How does a binder get a grip on a surface where greasy, polar and charged groups lie side by side? Covering a nonpolar patch releases ordered water, but covering a polar group costs something unless the binder replaces the hydrogen bonds that water supplied. That is the problem posed by our target, a methylated-DNA--protein-cysteine methyltransferase from Actinomycetes, and we approach it with a nanobody. Every structure and every effect on binding here is a prediction model's estimate, and none has been measured.

Here is the target: MTQLDTAPARLSPAEPSVAEPPAASAVARLTTASPLGRIVVEGDGSAITRLEIERAGALSTDGLPDAPDDLTRRAVDQLGEYFSGSRHDIDVPVRLTGTRFQRAIWEGLRAIPFGATRSYGELGRDTGRATAGRAVGGAVGANPVPLIVPCHRVLASDQRITGYSAGDGVPTKVWLLDHEGIAHR

Here is the starting nanobody: QVQLQESGGGLVQAGGSLRLSCAASGSIRSFISTDWDRQAPGKQRELVATITGIGITKYADSVKGRFTISRDNAKNTVYLQMNSLKPEDTAVYYCNASKYLGREGTERYWGQGTQVTVSS

Structure prediction before any mutation:
């Protein structure tokens, strides 16, 4: 059913009458080059909420302008330092939206230091959650902020790479593991 | 500062092959990309081929199917295999690479160039 009793147009009724938060398009966004391809970082003003590594030359944000703030600039600066080798971990606030299980897994990922790994089984057990490796792997792959939340530091118990959901997939993960000096199969 | 040194240029008959090499003084894996450009007399320099840090390749339409860019990360060397050469491939070929410098942005480094001459 349509909304037929629209207000008169002397002053646009859609115009905000009070300062309201910016629309969804006001999300802070900054795109940068990297050895992995382009990376876009997004935030809500107080925390980083998304990081995407281009895949096959494309980002989901192609056609959208960058709108940086201090936090996205700080994240991009630290990513540059990480890629140059002068920084091990990206230290910016993140906000991770997902199920309770996903958030528990993602918090476990954040504890894995540069150059170290956990197996999927270890990560599941350390978070006190499901013991099924498939569920843990699914949560790891759903990480909305790769690199900052280091999902590339998870391997099978025999050190095998079983997949990577960010960027161009396994080649991107191989690059990250080699960069950190992590042995892998 | 990154130094790039090309080799492998020369004179070759149409239909022939050459392999160009570009040796880097630093780790080529850490570059955003390494490219081969070429410049024929009286023409603008044009991109021929590119390979990214993770190994993704791209080519100019004029060389697709004939040229292959590749790399050896252990030797810090990028190659351009040029097959089925034509007189219009005659140019100085330049290796160049871009590196991310953080807040200072991106810097591009160039080799001195190597001449490729394809006789008909």
């Amino acid at each position: 059913m349509t909304q037929l009793d629209t207000a008169p147009a002397r002053l646009s009724p859609a115009e905000p009458s009070v300062a309201e938060p910016p629309a969804a398009s006001a999300v802070a966004r900054l795109t940068t080059a990297s050895p992995l391809g382009r990376i876009v970082v997004e935030g809500d003003g107080s925390a980083i909420t998304r990081l995407e590594i281009e895949r096959a030359g494309a980002l989901s944000t192609d056609g959208l302008p960058d709108a940086p703030d201090d936090l996205t600039r700080r994240a991009v600066d630290q990513l540059g330092e990480y890629f140059s080798g002068s920084r091990h971990d990206i230290d910016v606030p993140v906000r991770l939206t997902g199920t309770r299980f996903q958030r528990a897994i993602w918090e476990g990922l954040r504890a894995i230091p540069f150059g170290a790994t956990r197996s999927y089984g270890e990560l599941g057990r350390d978070t006190g959650r499901a013991t099924a490796g498939r569920a843990v792997g699914g949560a790891v792959g759903a990480n909305p902020v790769p690199l900052i939340v280091p999902c590339h530091r998870v391997l099978a118990s025999d050190q095998r790479i079983t997949g990577y959901s960010a960027g161009d997939g396994v080649p991107t993960k191989v690059w990250l593991l080699d960069h950190e000096g992590i042995a892998h199969r | 500062q990154v130094q790039l040194q090309e080799s492998g240029g020369g004179l070759v008959q149409a239909g022939g092959s050459l392999r160009l090499s570009c040796a880097a003084s630093g780790s080529i894996r850490s570059f955003i990309s390494t490219d081969w450009d070429r410049q024929a007399p009286g023409k603008q320099r044009e991109l021929v081929a590119t390979i990214t840090g993770i190994g993704i390749t791209k080519y100019a339409d004029s060389v697709k199917g004939r040229f292959t860019i590749s790399r050896d990360n252990a030797k810090n060397t990028v190659y351009l295999q040029m097959n089925s050469l034509k007189p219009e491939d005659t140019a100085v070929y330049y290796c160049n690479a871009s590196k991310y410098l953080g807040r200072e942005g991106t810097e591009r480094y160039w080799g001195q160039g190597t001449q490729v001459t394809v006789s008909s």

Numbering runs sequentially along each chain, with no antibody scheme. On the target, a strand carrying T32 and A33 leads into a loop of S34, P35 and L36. One helical stretch presents R73, V76, D77, G80 and F83, and another presents T172, W175 and H179, with D168 in a loop just before it.

In the starting binder, CDR1 sets R29 against the target's W175 and D178, and I32 against A33 and S34. CDR2 rests I54 on L36, D168 and W175. From CDR3, Y100 hydrogen-bonds to T32 and covers G80, while R103 forms a salt bridge with D77. Substitutions are always in the binder, and each variant is compared with its parent, the best design up to that point.

Introducing G53→P and R103→K greatly decreases the predicted affinity. The model can no longer place the binder reliably, so we have only the old contacts to reason from. G53 lies just beside the target's P35 and W175, where proline would add bulk and restrict the backbone. Lysine keeps the charge that pairs with D77 but changes its geometry. Either could be responsible.

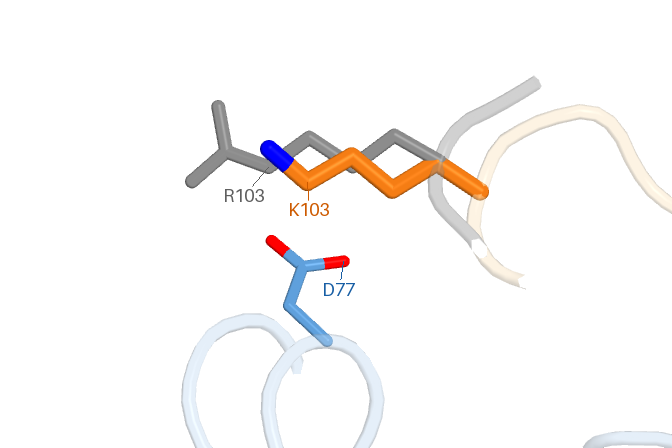
R103→K beside the target's D77, with the old side chain in gray, the new one in orange and target residues in blue. The close-ups each come from a single predicted structure, whose polar contacts are dashed; the text goes by what most predictions agree on, which may be fewer bonds.

Once G53→M and R103→F are introduced, the modelled interaction weakens sharply, and no dependable complex emerges. Phenylalanine cannot form the salt bridge to the target's D77, and methionine needs room near P35 that glycine does not. Again the effects cannot be separated.

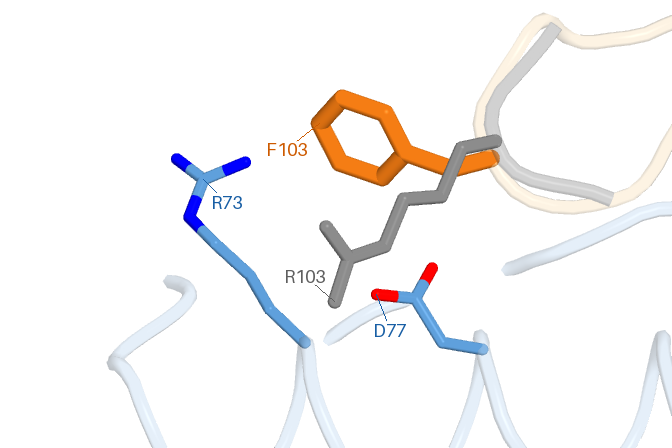
R103→F with the target's R73 and D77.

From what the model says, R29→K likely diminishes binding. The arginine lies against the target's W175 and D178 and hydrogen-bonds to W175 through its backbone. With lysine, the binder shifts and this residue only brushes P35 and W175. Since the charge is unchanged, arginine's reach and flat guanidinium group may be what suits this spot.

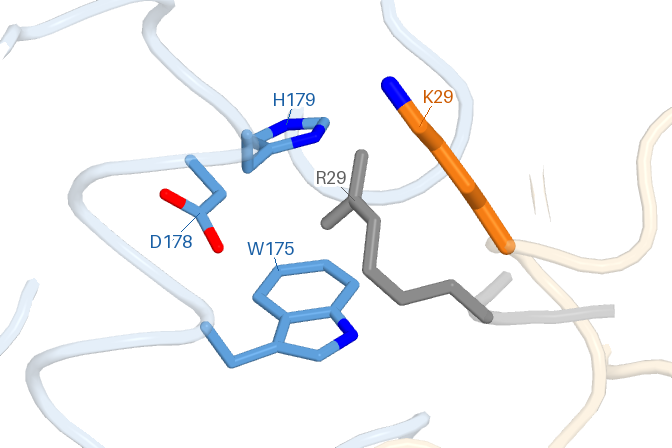
R29→K with the target's W175, D178 and H179.

The variant with G53→T and T106→Y is predicted to be a much weaker binder than the parent, and its placement is uncertain. Both original residues touch the target only lightly, G53 at P35 and W175, and T106 at A33. Both replacements are larger, so crowding is plausible at either position.

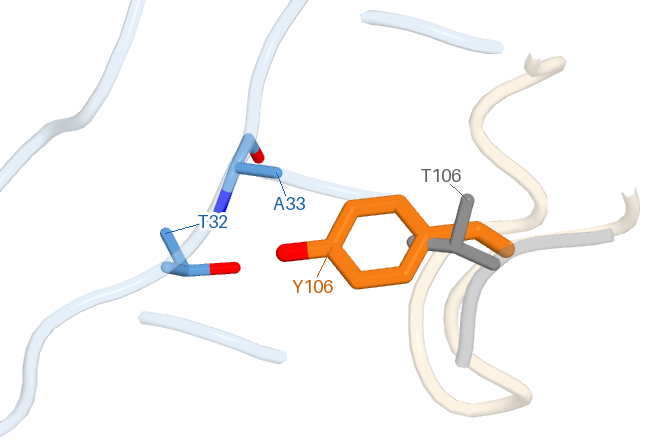
T106→Y near the target's T32 and A33, with the variant laid onto the parent's pose.

Variant F31→L behaves in the model as a binder about equivalent to the parent, and we keep the parent. Phenylalanine and leucine both just graze the target's P35, which suggests that the aromatic ring contributes little here.

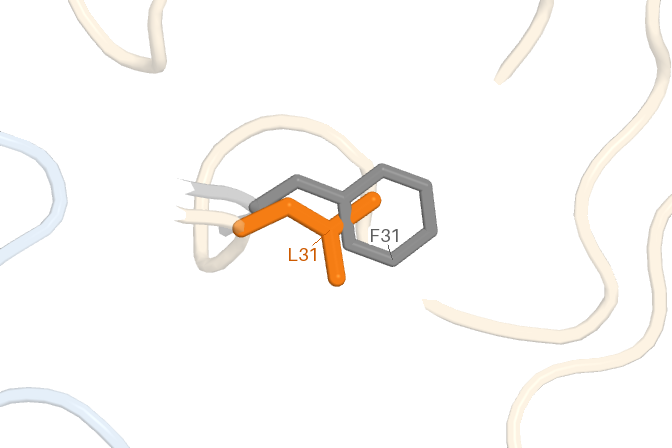
F31→L, with no target residue close enough to be drawn.

Against the parent, the variant with I54→W and R103→V loses heavily on predicted affinity and has no settled position on the target. I54 sits among the target's L36, D168 and W175, where an indole may be too large. Valine at 103 gives up the salt bridge to D77, and this pair alone cannot tell us which change matters.

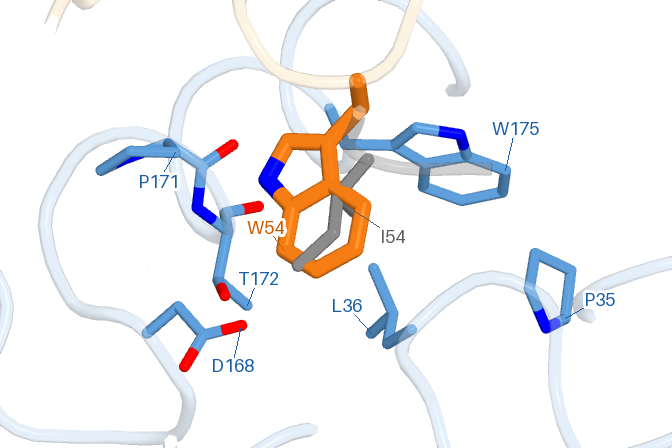
I54→W among the target's P35, L36, D168, P171, T172 and W175.

Introducing S30→V increases the predicted affinity, and this variant becomes the parent. Serine grazes the target's P35, while valine lightly touches both P35 and F83, nonpolar neighbors that should suit it better than they suit a hydroxyl. The binder's Y100 also gains contact with S34, P35 and F83, so some of the benefit may come from the way CDR3 now sits.

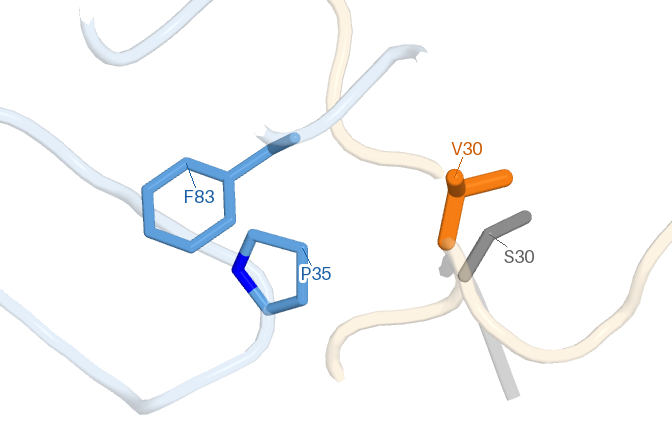
S30→V with the target's P35 and F83.

Once G53→R is introduced, the predicted interaction weakens drastically, leaving no trustworthy arrangement of the two proteins. This time the glycine is the only residue changed. There may be no room for a side chain beside the target's P35 and W175, or CDR2 may need a backbone shape that glycine adopts easily. Either reading also fits the proline, methionine and threonine variants.

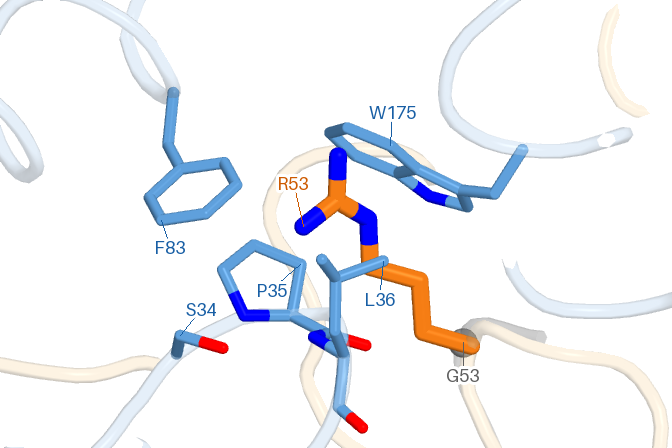
G53→R near the target's S34, P35, L36, F83 and W175, with the variant laid onto the parent's pose.

According to the model, R29→L with I54→M likely diminishes binding. L29 retains the backbone hydrogen bond to the target's W175 and rests against W175 and H179. M54 keeps L36 and W175 but trades D168 for T172, and the binder shifts. The new contacts look reasonable and do not readily explain the loss.

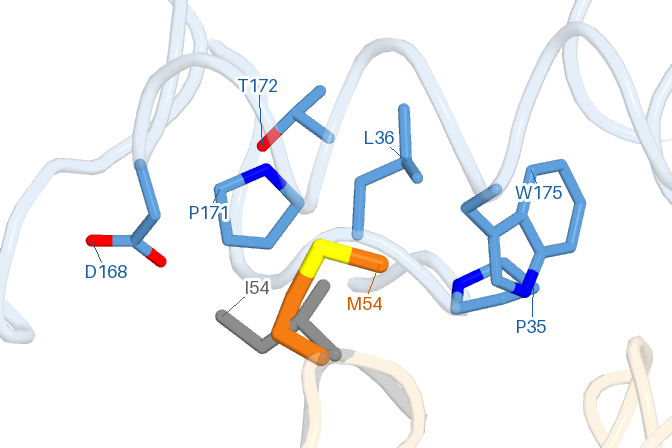
I54→M with the target's P35, L36, D168, P171, T172 and W175, with the parent laid onto the new pose.

The variant with I32→P and I54→L is a far weaker binder than the parent in the prediction, which finds no reliable fit. Proline removes a backbone NH and constrains CDR1 where I32 meets the target's S34. Leucine moves the branch point of the side chain that meets L36, D168 and W175. The proline is the more drastic change chemically, but neither is tested alone.

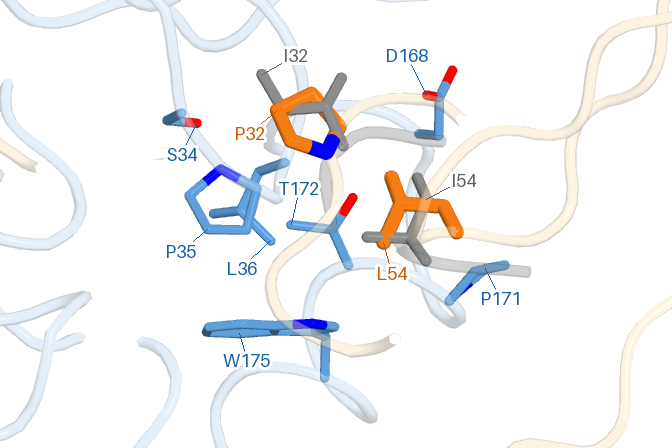
I54→L and I32→P with the target's S34, P35, L36, D168 and W175.

Variant I32→M behaves as a compromised binder in the model. The side chain's contact moves from the target's S34 to A33. Farther away, the binder's R103 loses contact with the target's R73, which also separates two like charges, yet the net result is unfavorable. A long, flexible side chain may seat CDR1 less well than a compact, branched one.

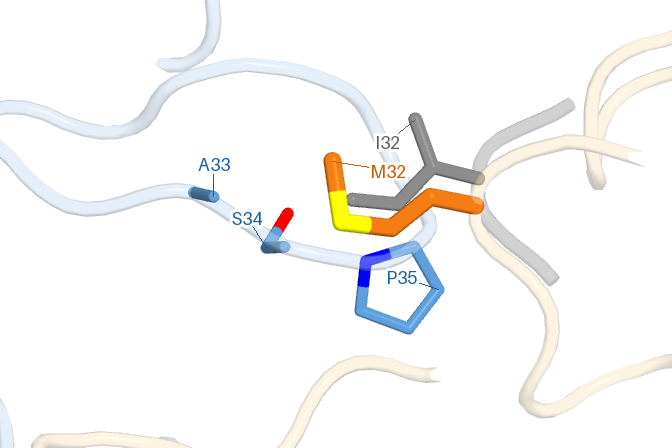
I32→M with the target's A33, S34 and P35.

Against the parent, the variant with F31→M and I32→V wins on predicted affinity, and we carry both substitutions forward. V32 keeps the contact with the target's S34 and, like isoleucine, branches close to the backbone. M31 brushes P35, whereas F31 has no consistent contact in the parent. Such small differences neither explain the gain nor assign it to one substitution.

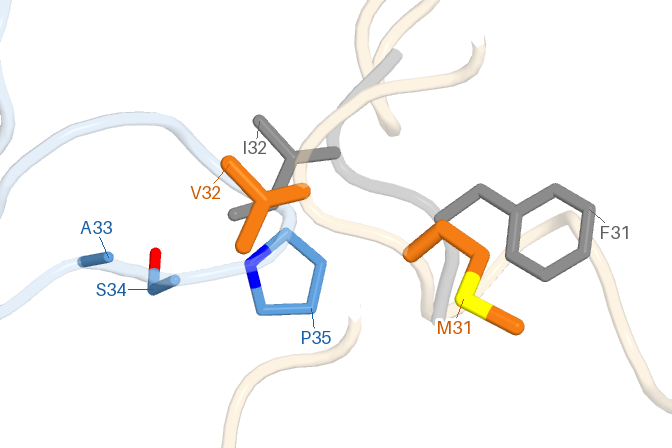
I32→V and F31→M with the target's A33, S34 and P35.

Introducing G53→D and Y100→R severely decreases the predicted affinity, and the model cannot settle on a complex. In the parent, Y100 hydrogen-bonds to the target's T32 and the backbone of A33, and also lies against S34, G80 and F83. Arginine would bring a charge into that uncharged patch. But the glycine beside P35 is replaced too, which might be enough by itself.

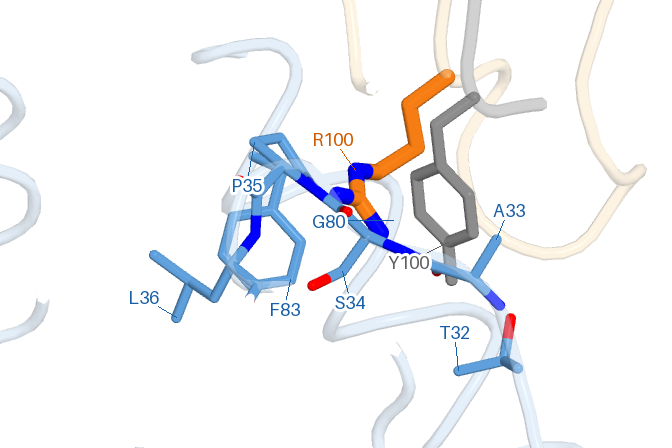
Y100→R near the target's T32, A33, S34, G80 and F83, with the variant laid onto the parent's pose.

Once Y100→L and R103→V are introduced, the predicted interaction strengthens greatly, and we have a new parent. Notice what is given up. L100 loses the tyrosine's hydrogen bonds and keeps only the contact with the target's G80. V103 loses the salt bridge, but still lies against R73, V76 and D77, hydrogen-bonds to D77 through its backbone, and no longer holds a positive charge near R73.

Elsewhere, the binder's V32 gains contact with the target's A33, and the backbones of G53 and I54 now hydrogen-bond to the backbone of P35. Smaller CDR3 side chains may let the other loops seat more closely, although the credit belongs to the pair. R103→V also appeared in the unfavorable variant with I54→W, so that loss may reflect the tryptophan or the different background.

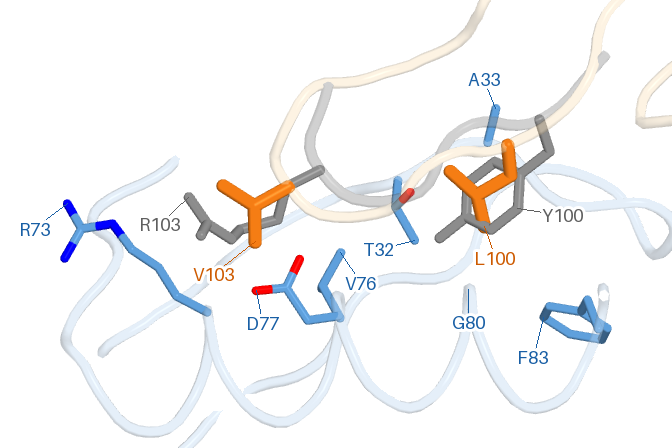
Y100→L and R103→V with the target's T32, A33, R73, V76, D77, G80 and F83.

From what the model says, T52→F with I54→N likely diminishes binding by a wide margin, and the binder's position becomes doubtful. Phenylalanine adds bulk where T52 just reaches the target's P35. Asparagine puts a polar amide where I54 covers L36 and W175. Either might disturb the backbone pairing between CDR2 and P35.

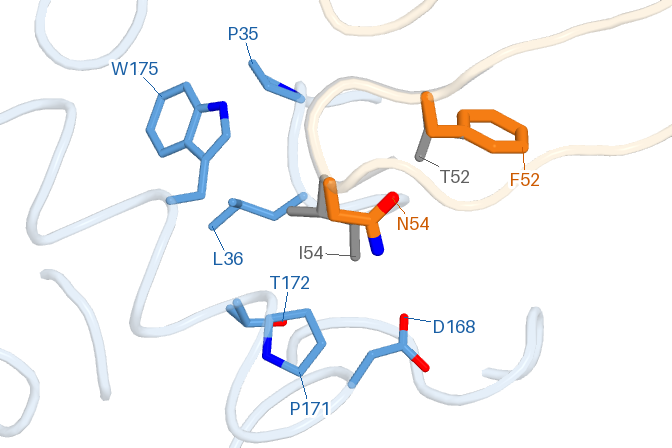
I54→N and T52→F near the target's P35, L36, D168 and W175, with the variant laid onto the parent's pose.

The variant with T52→I and L100→S is expected to bind far more weakly than the parent, with no convincing placement. Isoleucine replaces the threonine's hydroxyl with a larger nonpolar group near the target's P35. Serine removes most of the side chain that covers G80. If smaller residues help in CDR3, that benefit may have a limit, though the change at 52 clouds the inference.

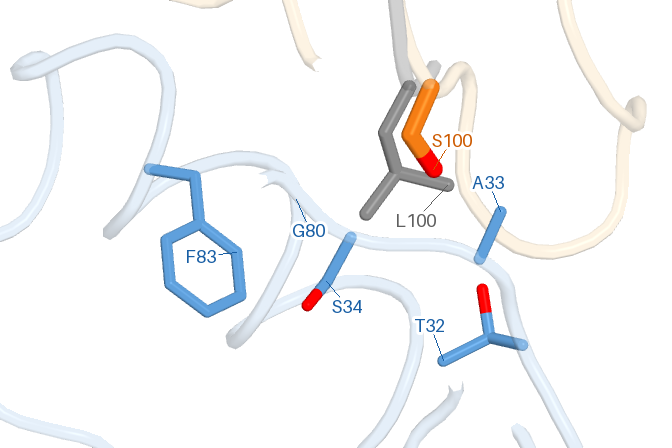
L100→S near the target's T32, A33, S34, G80 and F83, with the variant laid onto the parent's pose.

Variant V30→E with V32→N behaves in the model as a badly compromised binder that cannot be positioned with any certainty. In the parent, V30 lightly touches the target's P35, F83, W175 and H179, while V32 rests on A33 and S34. A carboxylate and an amide would have to shed water to occupy those places, probably without finding adequate partners.

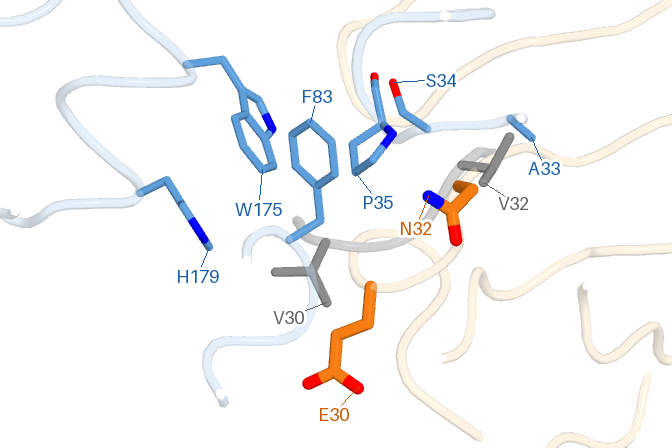
V32→N and V30→E with the target's A33, S34, P35, F83, W175 and H179.

Against the parent, the variant with R29→H and T52→W loses by a large margin on predicted affinity. H29 keeps the backbone hydrogen bond and side-chain contact with the target's W175, and hydrogen-bonds to H179, which the arginine lies against. The binder's V30 even gains firmer contact with F83. W52 has no consistent partner, whereas threonine grazes P35. These contacts do not account for so large a loss.

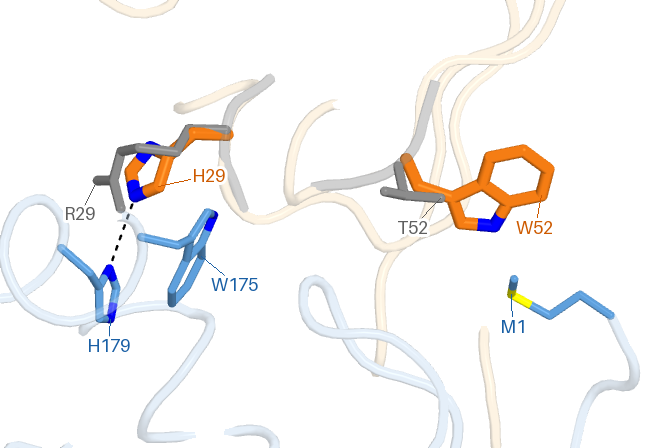
R29→H and T52→W with the target's M1, W175 and H179.

The best design overall therefore carries S30→V, F31→M, I32→V, Y100→L and R103→V. It is predicted to bind far better than the starting nanobody, and the model is confident of its interface.

Here is its sequence: QVQLQESGGGLVQAGGSLRLSCAASGSIRVMVSTDWDRQAPGKQRELVATITGIGITKYADSVKGRFTISRDNAKNTVYLQMNSLKPEDTAVYYCNASKLLGVEGTERYWGQGTQVTVSS

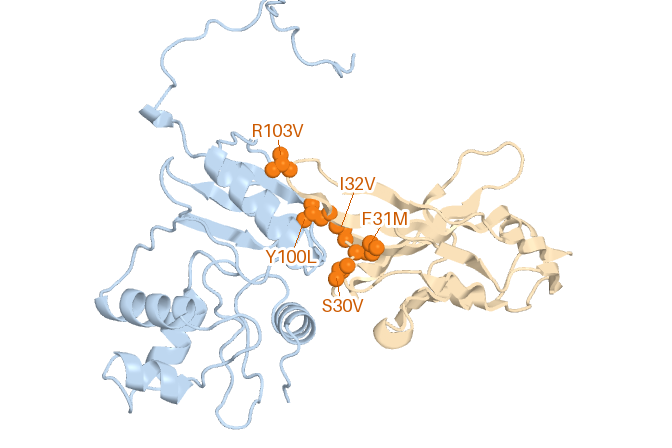
The final complex, with the target in pale blue, the binder in pale orange and the side chains that differ from the start as orange spheres.

So what does this target want? The predictions favor a close fit around its A33-to-L36 stretch, supported by the helices on either side. In CDR1, they favor arginine at 29, lying against the target's W175 and H179 with a backbone hydrogen bond to W175, and compact nonpolar valines at 30 and 32. Position 31 is peripheral, and methionine is retained there. In CDR2, they favor glycine at 53 and isoleucine at 54, whose backbones pair with the target's P35 while the isoleucine covers L36, D168 and W175. In CDR3, they favor leucine at 100 over the target's G80 together with valine at 103 against R73, V76 and D77, even at the cost of a salt bridge and the tyrosine's hydrogen bonds.

The clearest things to avoid are arginine at 53, lysine at 29 and methionine at 32, each unfavorable on its own. Paired substitutions give less certain warnings against other side chains at 53, larger residues at 52, replacing I54, proline at 32, and charged or strongly polar replacements at 30, 32 and 100. At this site, the predictions favor modest nonpolar side chains that leave the binder's backbone free to make the hydrogen bonds.